# Side-chain swaps in a nanobody against a Vibrio OmpR/PhoB-type domain

Target, an OmpR/PhoB-type domain-containing protein from Vibrio: MNNEIYLGDLTLDTETRNITNKQGNKIHLRPHLFAVLCLLLENPGQPVPRKDIVSVCWDNQPMPTQALTNVVYYLRNVFIRLRVSNIKIVTIPRYGYTLFIIPNTDERDRLASEKHPKASTQQLSSAHSGE

Starting nanobody binder (both chains numbered sequentially): QVQLVESGGGSVQAGGSLRLSCAASGSIDFLFAMGWFRQAPGKEREGVAALRVFDGDTYYANSVKGRFTVSLDNAKNTVYLQMNSLKPEDTALYYCAALENIDGDPLSPSDMDYWGQGTQVTVSA

All structures and effects on binding were computed with a model, and none was measured.

## 1. Phe30→Tyr and Ile102→Pro

Swapping Phe30→Tyr in CDR1 and Ile102→Pro in CDR3 was expected to enhance affinity over the starting binder. Tyr30, like phenylalanine, lay against target Pro64 and Ala67 and made backbone hydrogen bonds to target Asn70 and Tyr74. Pro102 kept isoleucine's contact with target Tyr73 but lost that with Tyr74, which binder Phe32 now packed against. Binder Asp55 gained a salt bridge to target Arg81, although binder Arg52 also came near that positive charge.

Proline may have stiffened the loop, but neither swap could be credited alone. This candidate became the baseline, the design on which further swaps were made.

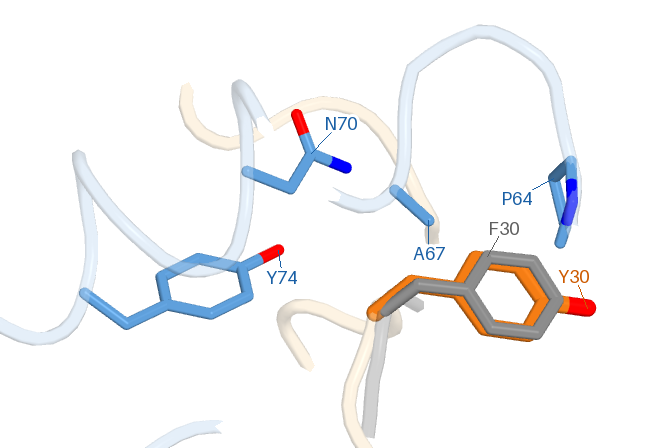
Phe30→Tyr beside target Pro64, Ala67, Asn70 and Tyr74, with the old side chain gray, the new one orange and target residues blue. Only one of the repeated predictions is pictured each time, with dashes for its possible hydrogen bonds; a bond that most other predictions lack is treated as absent in the text.

## 2. Tyr30→His and Asp55→Val

The candidate with Tyr30→His and, in CDR2, Asp55→Val was predicted to bind far worse and was dropped. It could not be placed reliably on the target. Histidine offered a smaller, more polar ring to target Pro64 and Ala67, and valine could not form a salt bridge with target Arg81. Either loss might have been responsible.

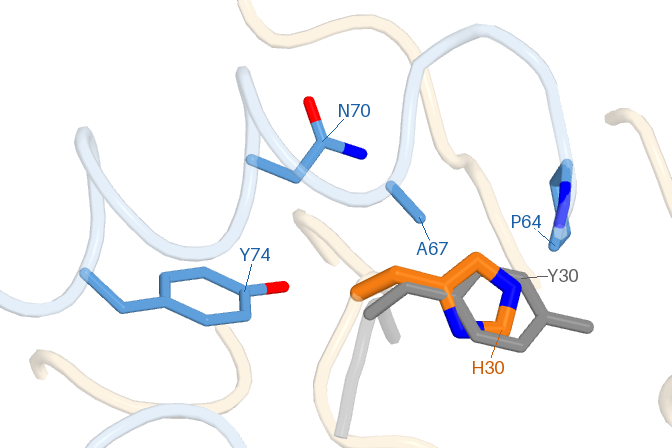
Tyr30→His with target Pro64, Ala67, Asn70 and Tyr74.

## 3. Tyr30→Thr and Phe54→Ile

Together, Tyr30→Thr and the CDR2 swap Phe54→Ile were expected to reduce affinity sharply, so the baseline stood. Binder Phe54 had rested on Tyr74 and Asn77 in a target helix. No dependable arrangement emerged, perhaps because two branched side chains could not cover the surfaces that two flat rings had occupied.

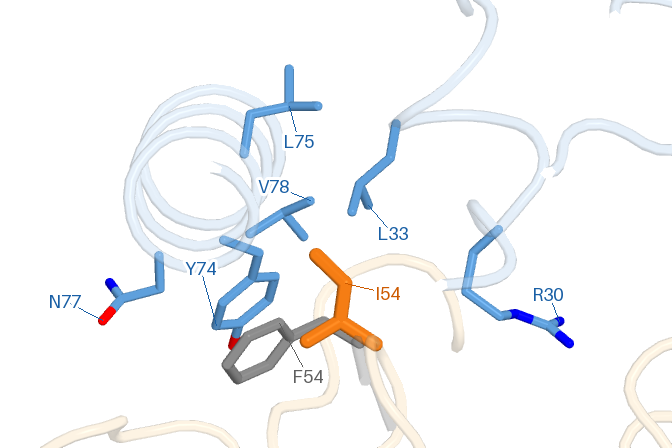
Phe54→Ile, overlaid on the earlier pose, with target Arg30, Leu33, Tyr74, Leu75, Asn77 and Val78.

## 4. Phe54→Tyr and Asn101→Thr

Combining Phe54→Tyr with Asn101→Thr in CDR3 gave a candidate that was superior by the score. Tyr54 retained the packing on target Tyr74 and Asn77 and also reached Val78. Neither residue at binder position 101 touched the target steadily, but neighboring Pro102 gained contact with target Asn70, and Asp103 formed a hydrogen bond to target Tyr73. The gain could have come from the tyrosine, a subtly resettled CDR3, or both. The two swaps joined the baseline.

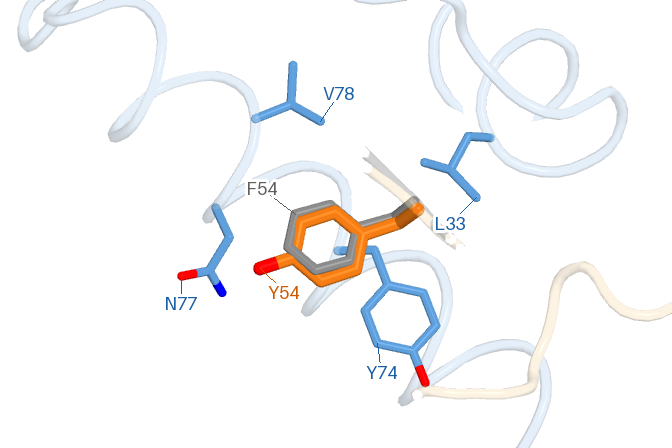
Phe54→Tyr with target Leu33, Tyr74, Asn77 and Val78.

## 5. Asp29→Glu and Tyr30→Val

The adjacent CDR1 swaps Asp29→Glu and Tyr30→Val were expected to hurt greatly and were discarded. Binder Asp29 had packed against target Arg30 and His32, forming a salt bridge with the arginine and hydrogen bonds to the histidine's side chain and backbone. Glutamate kept the charge, but its extra length may have misaligned this network, while valine removed the neighboring ring. With the pose uncertain, these remained inferences.

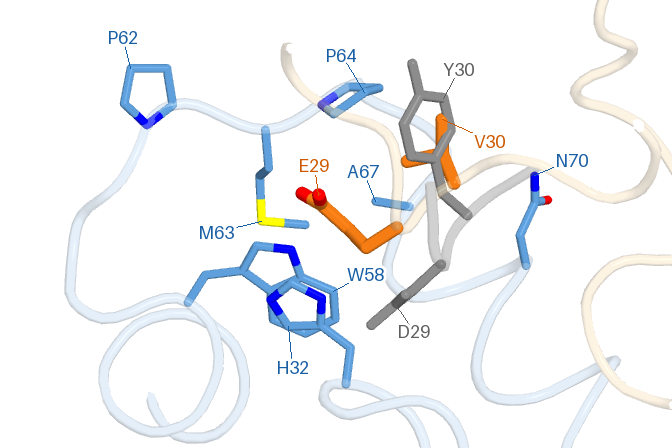
Asp29→Glu and Tyr30→Val, overlaid on the earlier pose, with target His32, Trp58, Pro62, Met63, Pro64, Ala67 and Asn70.

## 6. Arg52→Gln and Tyr54→Phe

With Arg52→Gln and Tyr54→Phe in CDR2, the binder was far inferior by the score, and neither swap was kept. Glutamine should have relieved any repulsion from target Arg81, yet the model found no convincing complex. Binder Arg52 may have supported its own loop, or losing the Tyr54 hydroxyl may have outweighed any relief.

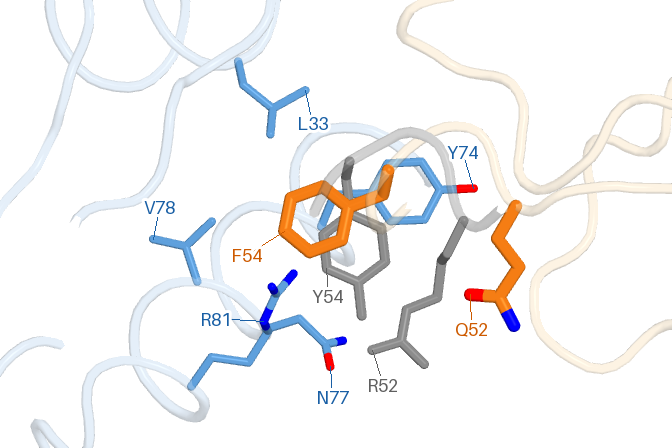
Arg52→Gln and Tyr54→Phe with target Leu33, Tyr74, Asn77, Val78 and Arg81.

## 7. Tyr30→Phe and Tyr54→Phe

Restoring both original rings through Tyr30→Phe and Tyr54→Phe was predicted to make binding much worse. Each phenylalanine kept all of its tyrosine's contacts, including the one between binder position 54 and target Val78, so the contacts did not explain the drop. Since only two hydroxyl groups had been removed, at least one evidently mattered to the prediction. Both tyrosines stayed.

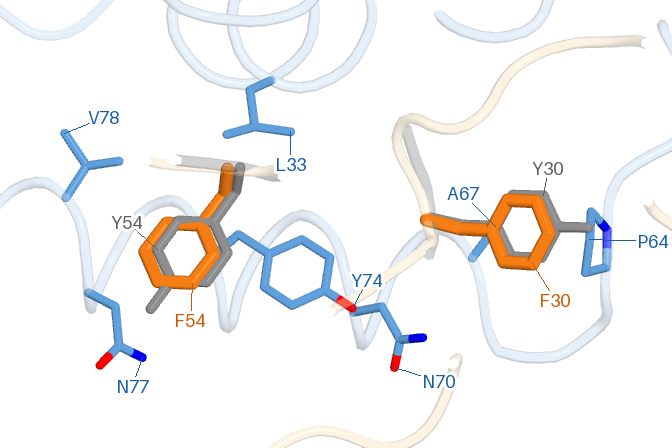
Tyr30→Phe and Tyr54→Phe with target Leu33, Pro64, Ala67, Asn70, Tyr74, Asn77 and Val78.

## 8. Glu100→Met

The CDR3 swap Glu100→Met left predicted affinity about the same. Binder position 100 bonded to target Asn70 through its backbone, which methionine could do equally well. The new side chain added packing on target Pro64, while a hydrogen bond from binder framework Asn77 to target Arg30 disappeared. These changes may have offset each other, and the baseline retained glutamate.

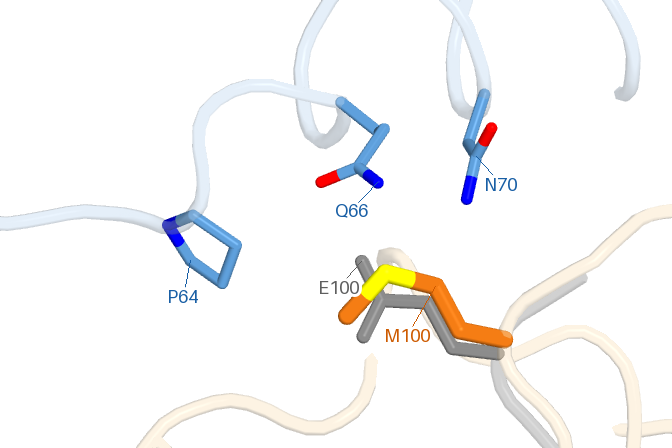
Glu100→Met with target Pro64, Gln66 and Asn70.

## 9. Val53→Ile

The candidate carrying Val53→Ile in CDR2 was predicted to bind better. Valine had only grazed target Arg30, whereas isoleucine, one carbon larger, packed against it. Arginine's long side chain offers nonpolar surface as well as charge, and covering more of it probably accounted for the gain, despite the loss of a backbone hydrogen bond from binder Leu31 to target Tyr74. Ile53 was carried forward.

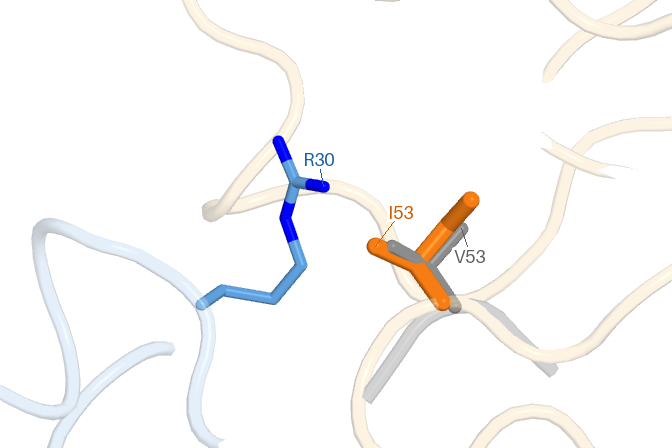
Val53→Ile beside target Arg30.

## 10. Asp29→Lys

On its own, Asp29→Lys was expected to reduce affinity severely and was rejected. The binder no longer had a well-defined position on the target. Lysine presumably set a positive charge against target Arg30 in place of the salt bridge, and it could not accept aspartate's hydrogen bonds at target His32.

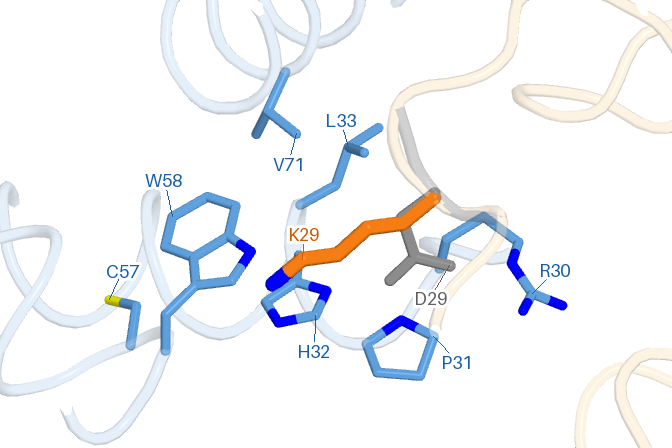
Asp29→Lys, overlaid on the earlier pose, with target Arg30, Pro31, His32, Leu33, Cys57, Trp58 and Val71.

## 11. Tyr30→Pro and Phe32→Leu

Introducing Tyr30→Pro and Phe32→Leu into CDR1 was expected to hurt badly, leaving the baseline unchanged. Both binder positions had made backbone hydrogen bonds to target Tyr74, and Phe32 had also packed on it. Proline restricts the backbone and lacks an amide hydrogen, so it may have distorted this stretch, while leucine gave up an aromatic face. The predicted complex was too uncertain to show either effect.

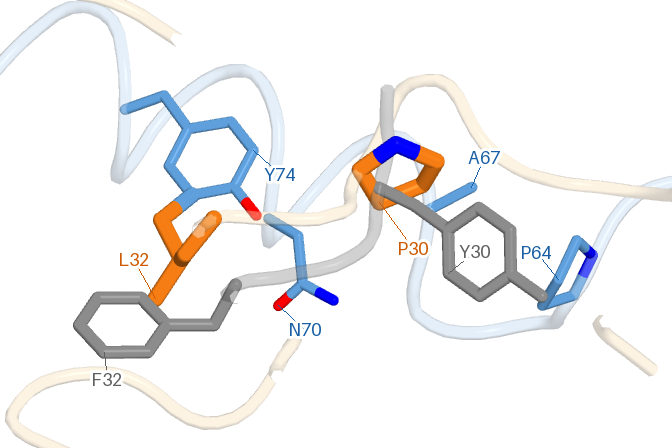
Tyr30→Pro and Phe32→Leu with target Pro64, Ala67, Asn70 and Tyr74.

## 12. Ser27→Ala

The CDR1 swap Ser27→Ala proved far inferior by the score and was not adopted. Serine had formed a hydrogen bond to target His32, which alanine merely brushed. The missing hydroxyl was the only chemical difference, suggesting that this small polar contact was important.

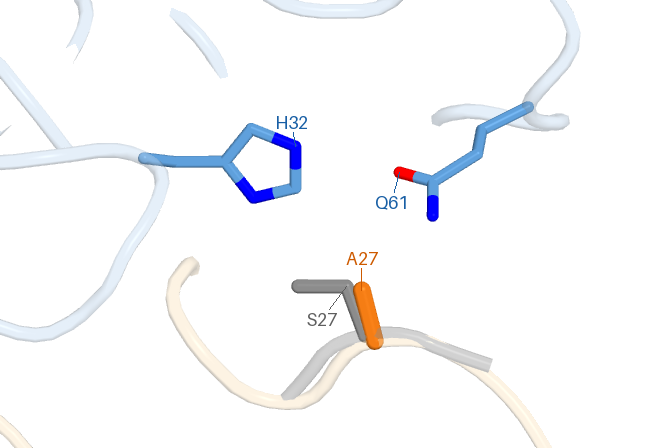
Ser27→Ala with target His32 and Gln61.

## 13. Tyr54→Asn

With Tyr54→Asn alone, the nanobody was predicted to bind much worse, so tyrosine remained. No trustworthy pose was obtained. Asparagine could still form hydrogen bonds but was probably too short and polar to span target Tyr74, Asn77 and Val78. Polarity alone did not appear to replace the ring.

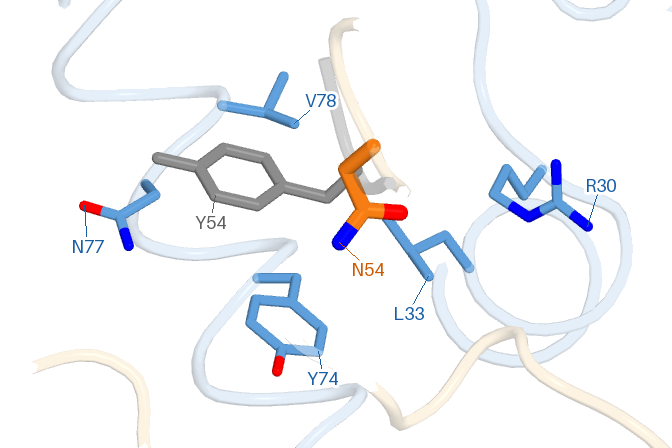
Tyr54→Asn with target Arg30, Leu33, Tyr74, Asn77 and Val78.

## 14. Ile28→Leu and Asp29→Asn

A large reduction in affinity was expected from Ile28→Leu with Asp29→Asn in CDR1, and the pair was set aside. Both original residues had contacted target Arg30. Leucine shifted the branch point of one side chain, and asparagine removed the charge needed for the other's salt bridge. Either change might have explained why the model could not settle on a binding mode.

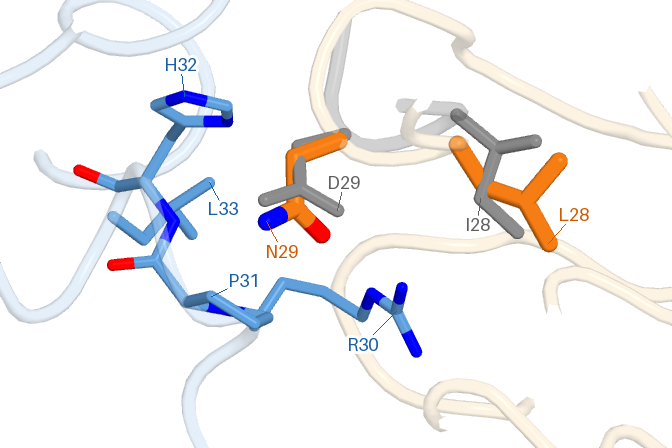
Ile28→Leu and Asp29→Asn, overlaid on the earlier pose, with target Arg30, Pro31, His32 and Leu33.

## 15. Arg52→Asp and Tyr54→Phe

The candidate pairing Arg52→Asp with Tyr54→Phe was far inferior by the score and went no further. Aspartate might have attracted target Arg81, but the binder's placement became unreliable. As in candidate 6, the Tyr54 hydroxyl was removed too, so neither result established that binder Arg52 itself was needed.

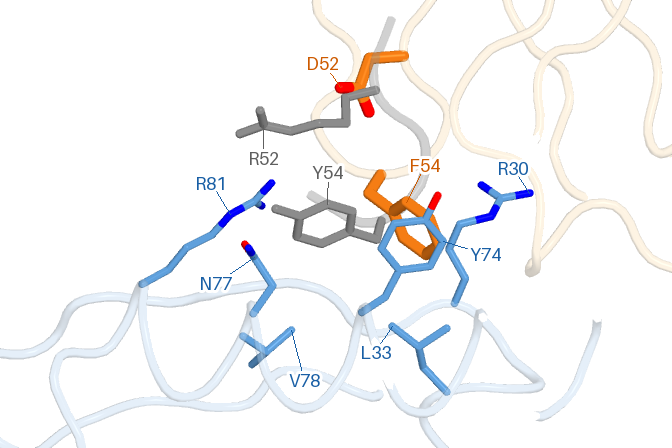
Arg52→Asp and Tyr54→Phe with target Arg30, Leu33, Tyr74, Asn77, Val78 and Arg81.

## 16. Ile28→Val and Phe32→Tyr

The swaps Ile28→Val and Phe32→Tyr were predicted to make binding far worse, and the baseline was retained. Valine offered less surface to target Arg30, and the added hydroxyl may have fitted poorly near target Tyr74. Without a credible pose, neither explanation could be checked.

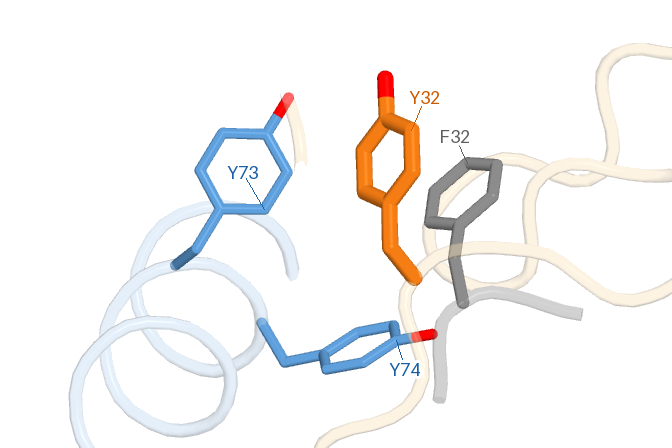
Phe32→Tyr with target Tyr73 and Tyr74.

## What the predictions favored

Candidate 9 was the best overall, carrying Phe30→Tyr, Val53→Ile, Phe54→Tyr, Asn101→Thr and Ile102→Pro. Its interface was modelled with confidence, and it was predicted to bind far better than the starting nanobody.

Final sequence: QVQLVESGGGSVQAGGSLRLSCAASGSIDYLFAMGWFRQAPGKEREGVAALRIYDGDTYYANSVKGRFTVSLDNAKNTVYLQMNSLKPEDTALYYCAALETPDGDPLSPSDMDYWGQGTQVTVSA

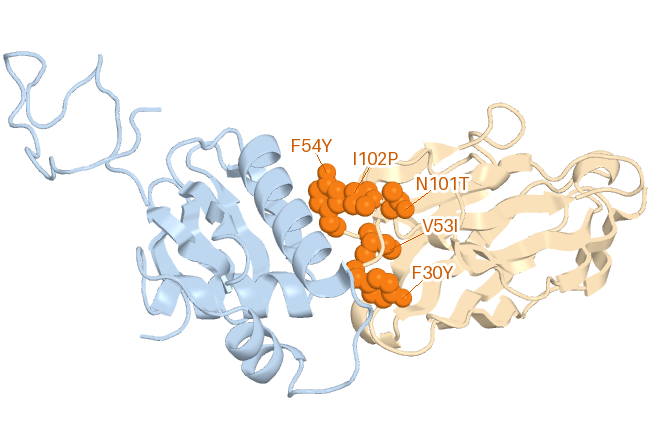
The final complex, with the target pale blue, the binder pale orange and side chains that differ from the start as orange spheres.

Around target Arg30 and His32, the predictions favored a short acid at binder position 29, a hydroxyl at 27, and isoleucines at 28 and 53 to pack on the arginine. Binder framework Asn74 and Asn77 added hydrogen bonds to that same arginine.

Elsewhere they favored rings: binder Tyr30 on target Pro64 and Ala67, Phe32 on Tyr74, Tyr54 across Tyr74, Asn77 and Val78, and Pro102 against Asn70, Tyr73 and Tyr74. Binder Asp103 bonded to target Tyr73, and Asp55 and Asp57 paired with target Arg81. Binder position 100, which bonded through its backbone, accepted either glutamate or methionine.

The clearest things to avoid in the binder were a positive charge at 29, loss of the hydroxyl at 27, a small polar residue at 54, and removal of the hydroxyls at 30 and 54 together. Other replacements at 28, 29, 30, 32, 52, 54 and 55 were disfavored only in pairs, leaving their individual costs unknown. Overall, the predictions favored modest additions of packing that preserved the aromatic rings and the polar network at target Arg30 and His32.